User: What surface does this minibinder cover on its target, an FeS cluster biogenesis domain-containing protein from Bacillaceae?

Target: MEITWTERAIEKVNEQLEGREGYFLLKYETEGCGCVMSGVWNLFVESEVPDGVKLWETNVYPVYINPNHEVFLDELLIIDYTDGARTFQLKSPNQYLNPMMSCRIGV

Starting binder: MLREFRELLNELAEAIELAEALGEEAEEILEILRFMYRTLVRRYVEYIRDARRGDHRNEERFRRMLENYRRWEERFREMLMRLLEEAERRQ

Computed backbone of the complex, before any changes:
């Protein structure tokens, strides 16, 4: 599995960090409400690395991921940001895993 | 599940038409929606093929995908409606 940040995503996340530092986590979340729950990927920056995650090197910021959720990912992943949609994306050549991915800064 | 695929494809097609009409302001949303549409068509064909073979191993994966795509289409449609309202105010 290979993870790449686009230049737009790097610029945007640096803007949101405002010089702070932290650990990037890509989390599979099931926070949906209603009749059927489904998981989505979101990006987090935290002050500590939780138990049970594995580090993946990238072109810029390494990303921690729960290896039990790796089955929901693809071989090639891109973390992107688009100004037109005002959101991050997690995508692959085959699909968008989340076209509206949040980045939550907890540092 | 066949009806859910067809309904969502129709909704995506409508959102794509709206994004096309809005022009450059919606271009990045349009690109995402077109990719989602092509992906959903491919998954629909795969679902039909699996169902004809009696192969149900991927049913939960198809359901999860449909639920996510429905939510994402709804949110993109809301964004497109805001762009439309802004364009109307500038008229």

Expert: Its second and third helices cover the target's strands and loops around T82–A85 and N94–M100, and also reach target R8 and S38. All structures and changes in binding described here are computed, not measured.

User: Taking the starting design as the running best, what does I32L do?

Expert: It gives a predicted loss. Binder I32, in helix 2, rests against target Y96, while the leucine variant cannot be placed reliably. Both side chains are similarly hydrophobic, so shape may be what matters.

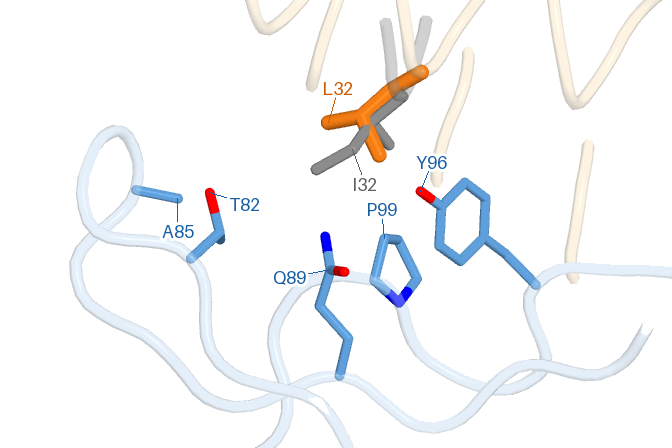
I32L near target Q89 and Y96, with the old side chain gray, the new one orange and target residues blue. Each close-up shows one of several predicted models, with close polar atoms joined by dashes; the description keeps to bonds found in a majority of the models.

User: And W72T, in helix 3?

Expert: Predicted affinity decreases sharply. The tryptophan lies against target L97, N98 and P99, and no dependable complex emerges without it. Threonine is probably too small to cover that patch.

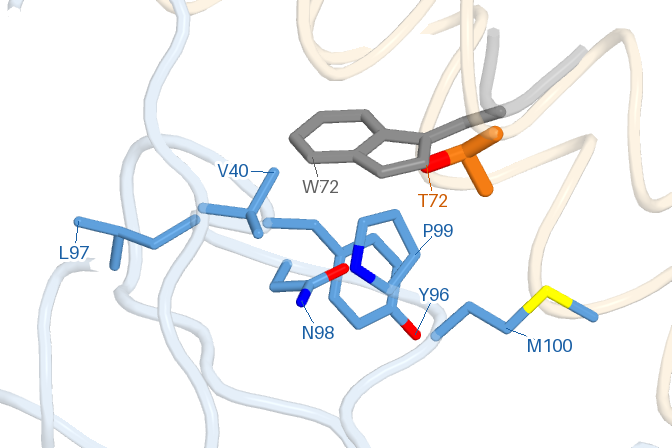
W72T beside target L97, N98 and P99.

User: How does F35I/E67T/M79K fare?

Expert: It is a much poorer predicted binder, with an uncertain placement. Binder F35 lies along target N94–Y96, binder E67 grazes target M37 and S38, and binder M79 meets target A85 and M100. Putting lysine's charge against that nonpolar pair could be costly, but the substitutions cannot be judged separately.

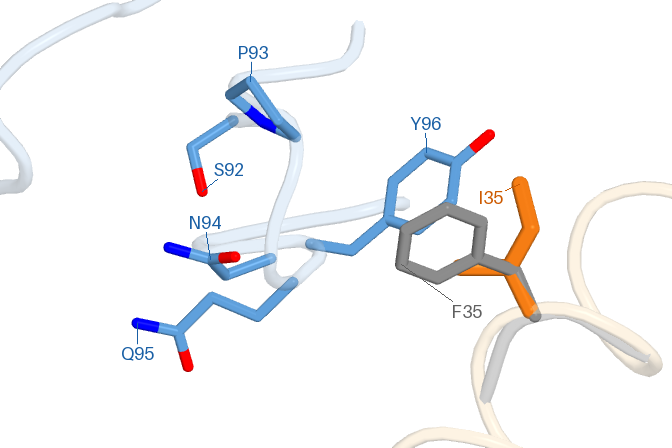
F35I overlaid on the earlier pose, near target N94, Q95 and Y96.

User: What about W72V?

Expert: This is a large predicted loss, and the model finds no convincing arrangement. Valine is nonpolar but short, which suggests that hydrophobicity alone cannot replace the ring's broad contact with target L97–P99.

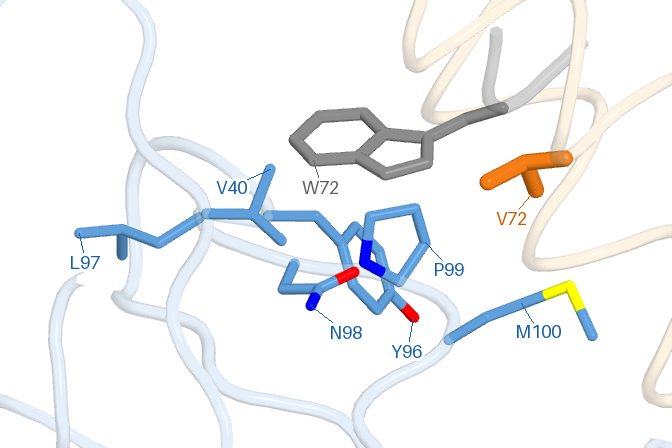
W72V with target V40 and L97–P99.

User: What happens with N68Q?

Expert: It is predicted to diminish binding. Binder N68, in helix 3, hydrogen-bonds to target S38. Glutamine's extra methylene may push the amide out of position, though the variant's geometry is too uncertain to tell.

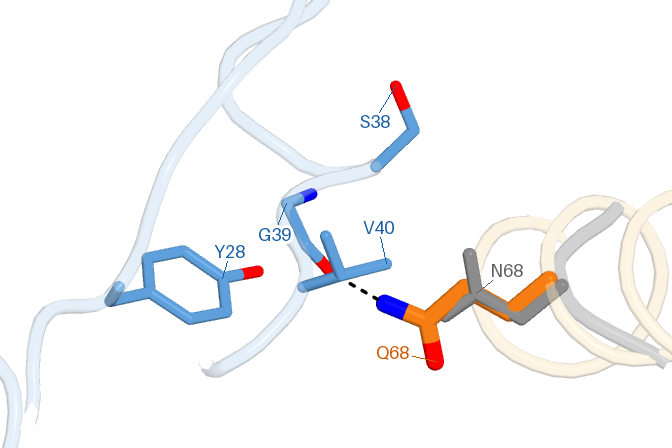
N68Q near target S38, G39 and V40.

User: And N68D?

Expert: Predicted affinity decreases here too, with no trustworthy pose. Aspartate keeps asparagine's size but adds a charge and cannot donate a side-chain hydrogen bond, either of which might upset the contact with target S38.

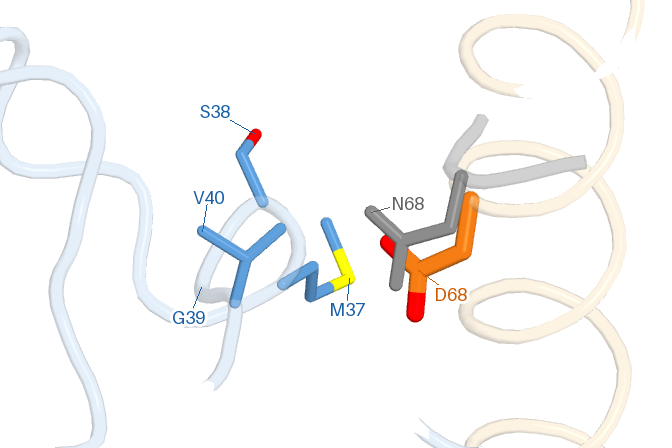
N68D beside target M37 and S38.

User: What does W72R do?

Expert: It is predicted to be damaging, though less so than threonine or valine. Arginine's long chain and flat tip might partly replace the ring against target L97–P99, but there is no reliable structure to confirm that.

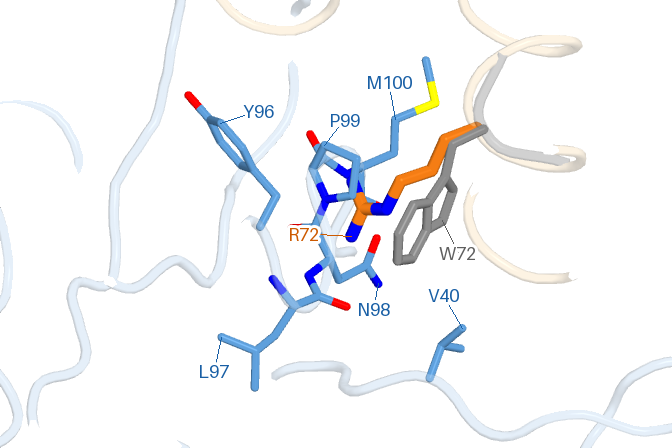
W72R superimposed on the earlier pose, with target L97, N98 and P99.

User: How about M36V, in helix 2?

Expert: The result is a poorer predicted binder. Binder M36 only brushes target P99, and the variant's position is unresolved, so the contacts do not explain the loss.

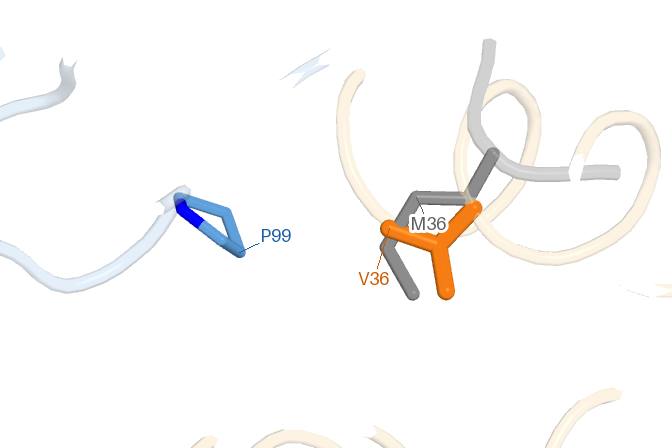
M36V near target P99.

User: What comes of E28R/T39L/R64L?

Expert: This step is a predicted loss and leaves the docking unclear. Binder E28 forms a salt bridge with target R8 and hydrogen-bonds to the target backbone at D83 and G84. Binder T39 skims target N94 and Q95, and binder R64 leans on target S38. Reversing the charge facing R8 is a plausible cause, but it is not tested alone.

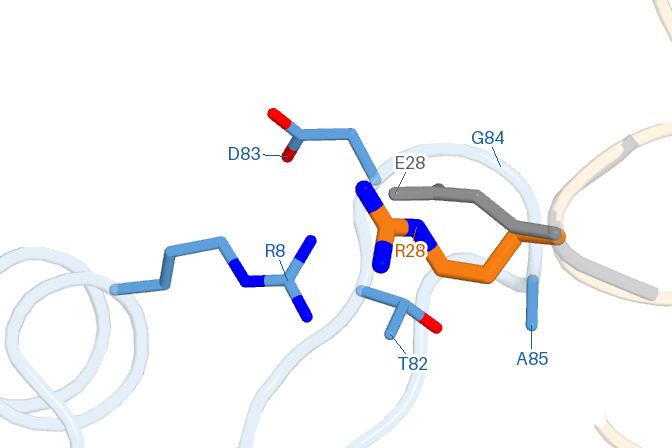
E28R overlaid on the earlier pose, with target R8, D83 and G84.

User: And I32L/T39E/R77Y?

Expert: Predicted affinity decreases greatly, and no clear binding mode remains. I32L, facing target Y96, is already unfavorable alone. Binder T39 makes only glancing contact and binder R77 has no lasting partner on the target, so the contacts leave the extra damage unexplained.

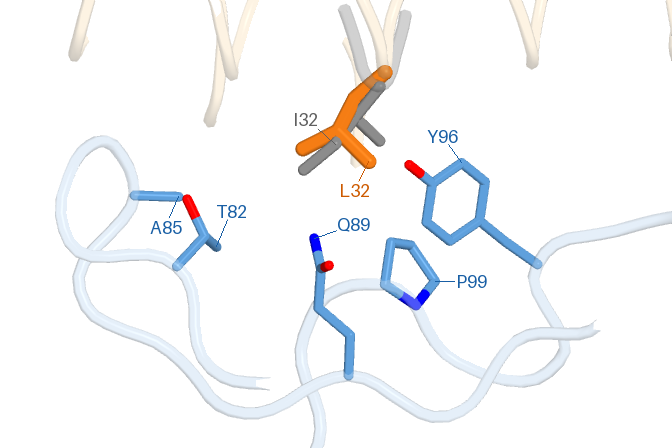
I32L among target A85, Q89 and Y96.

User: What about A13E/I32T/R75E?

Expert: This is a predicted gain and becomes the running best. Binder T32 keeps the packing against target Y96 and adds hydrogen bonds to target Q89 and Y96. Binder E75 rests on target M100 as the arginine does, and position 13, in helix 1, has no steady contact either way. Binder E28 now hydrogen-bonds to target T82 instead of packing there, while binder I29 loses contact with target A85. Threonine's hydroxyl plausibly suits this partly polar site, but the gain belongs to all three substitutions together.

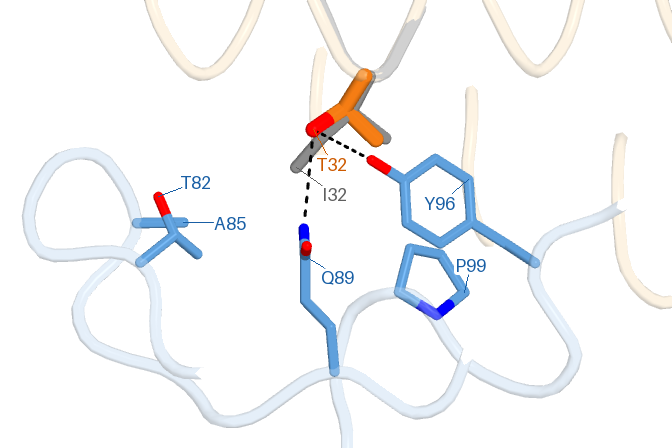
I32T with target T82, Q89 and Y96.

User: On that background, what does E28H/T39Q/F76Y do?

Expert: It is predicted to be very damaging, and the complex cannot be modelled with confidence. Histidine probably gives up binder E28's salt bridge to target R8, while tyrosine adds a hydroxyl where binder F76 meets the target's nonpolar P99 and M100. Either could hurt, as could the change at the peripheral binder T39.

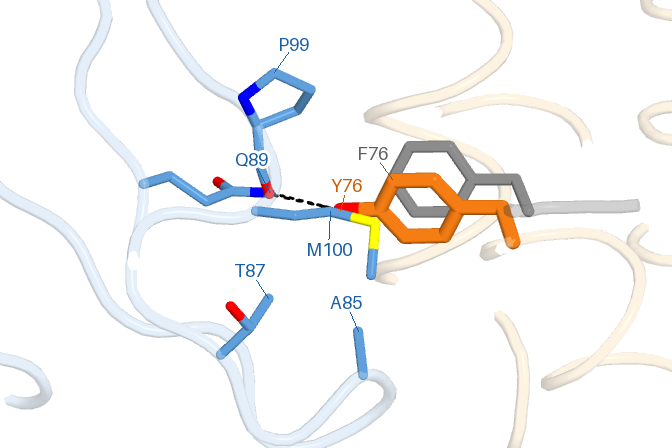
F76Y near target A85, P99 and M100.

User: And R61W?

Expert: It is predicted to boost binding and is carried forward. Binder R61, in helix 3, touches target M37, whereas the tryptophan has no persistent target contact. Binder N68, R71 and W72 now pack against M37 instead, so the benefit may be indirect, with that loop settling farther along the helix.

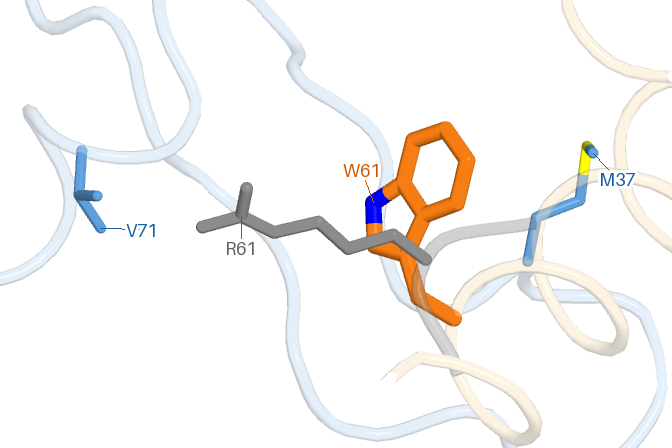
R61W with target M37 and V71.

User: How does F35Y fare?

Expert: It is a much poorer predicted binder. Tyrosine keeps the packing along target N94–Y96 and even adds hydrogen bonds to the target backbone at P93, N94 and Q95. Elsewhere, binder W72 loses a hydrogen bond to target N98, and binder E28 is no longer close to the like-charged target D83. These contacts do not account for the loss, though stripping water from the hydroxyl may cost more than its bonds return.

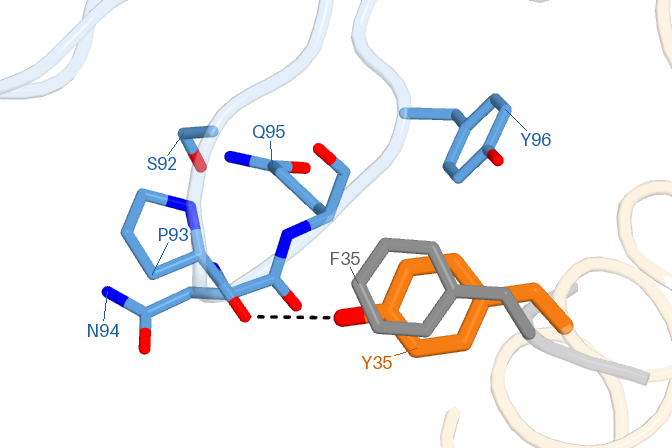
F35Y alongside target P93–Y96.

User: What about R42Q/R43T/F76Y?

Expert: This step brings a large predicted loss, without a credible pose. Binder R42 hydrogen-bonds to the backbone of target N94, and binder R43 to target Q95, and shorter side chains may not reach. F76Y again adds polarity near target P99 and M100, but its share is unknown.

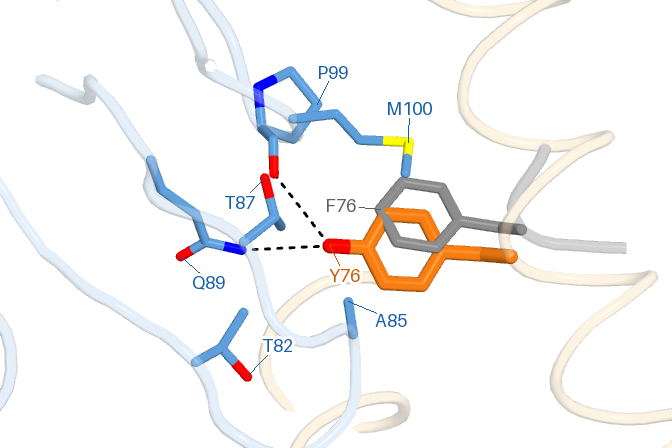
F76Y with target Q89, P99 and M100.

User: And F35M?

Expert: It is predicted to be advantageous and joins the running best. Methionine keeps the contacts with target Q95 and Y96 but gives up N94. A flexible, unbranched chain may fit this strand better than either ring. The changes at binder E28 and W72 seen with F35Y recur here, so they cannot explain the opposite outcomes.

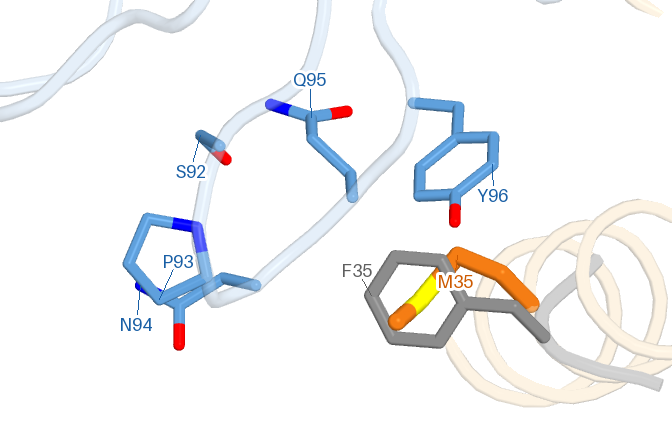
F35M beside target N94, Q95 and Y96.

User: What does T39S/V45R/W72R do?

Expert: It is predicted to diminish binding severely, and the binder's placement becomes doubtful. Binder W72 by now nestles among target M37, V40, N98, P99 and M100, whereas binder T39 hardly reaches the target and binder V45 makes no steady contact. W72R, unfavorable alone earlier, is the likeliest cause, though the others may contribute.

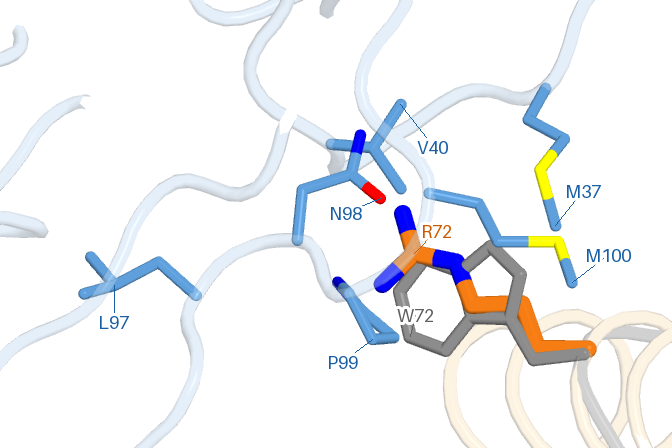
W72R laid over the earlier pose, with target M37, V40 and N98–M100.

User: Which design is best overall?

Expert: The one carrying A13E/I32T/F35M/R61W/R75E, a far better predicted binder than the start, with a confidently modelled interface.

Final binder: MLREFRELLNELEEAIELAEALGEEAEEILETLRMMYRTLVRRYVEYIRDARRGDHRNEEWFRRMLENYRRWEEEFREMLMRLLEEAERRQ

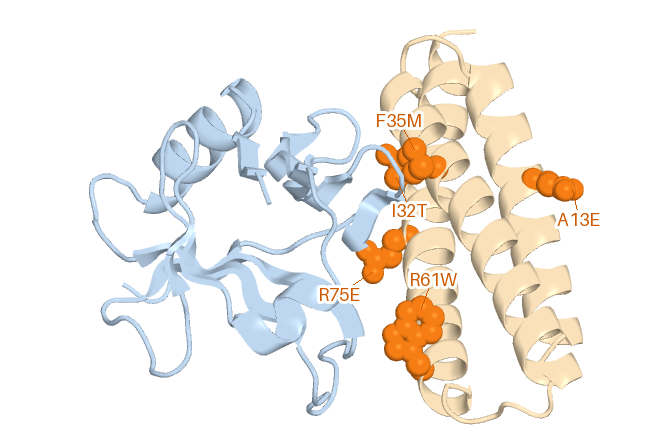
The final complex, with the target pale blue, the binder pale orange and side chains that differ from the start as orange spheres.

User: So what does this target want from a binder?

Expert: On helix 3, the predictions favor large nonpolar side chains: W72 between target M37, V40 and N98–M100, F76 against target P99 and M100, and M79 against target A85 and M100. Binder E75 also rests on M100. Binder R64, N68 and R71 hold the target's C35–S38 loop, with asparagine preferred to glutamine or aspartate at 68.

On helix 2, they favor an acidic E28 facing target R8, a small polar T32 reaching target Q89 and Y96, and a flexible M35 along target Q95 and Y96. The binder's long R42 and R43 supply hydrogen bonds to target N94 and Q95.

They disfavor small or charged replacements for binder W72, leucine at 32, tyrosine at 35 and valine at 36. Replacing binder E28, R42, R43, R64, F76 or M79 also looks risky, although that evidence, like the support for T32, comes only from combined substitutions.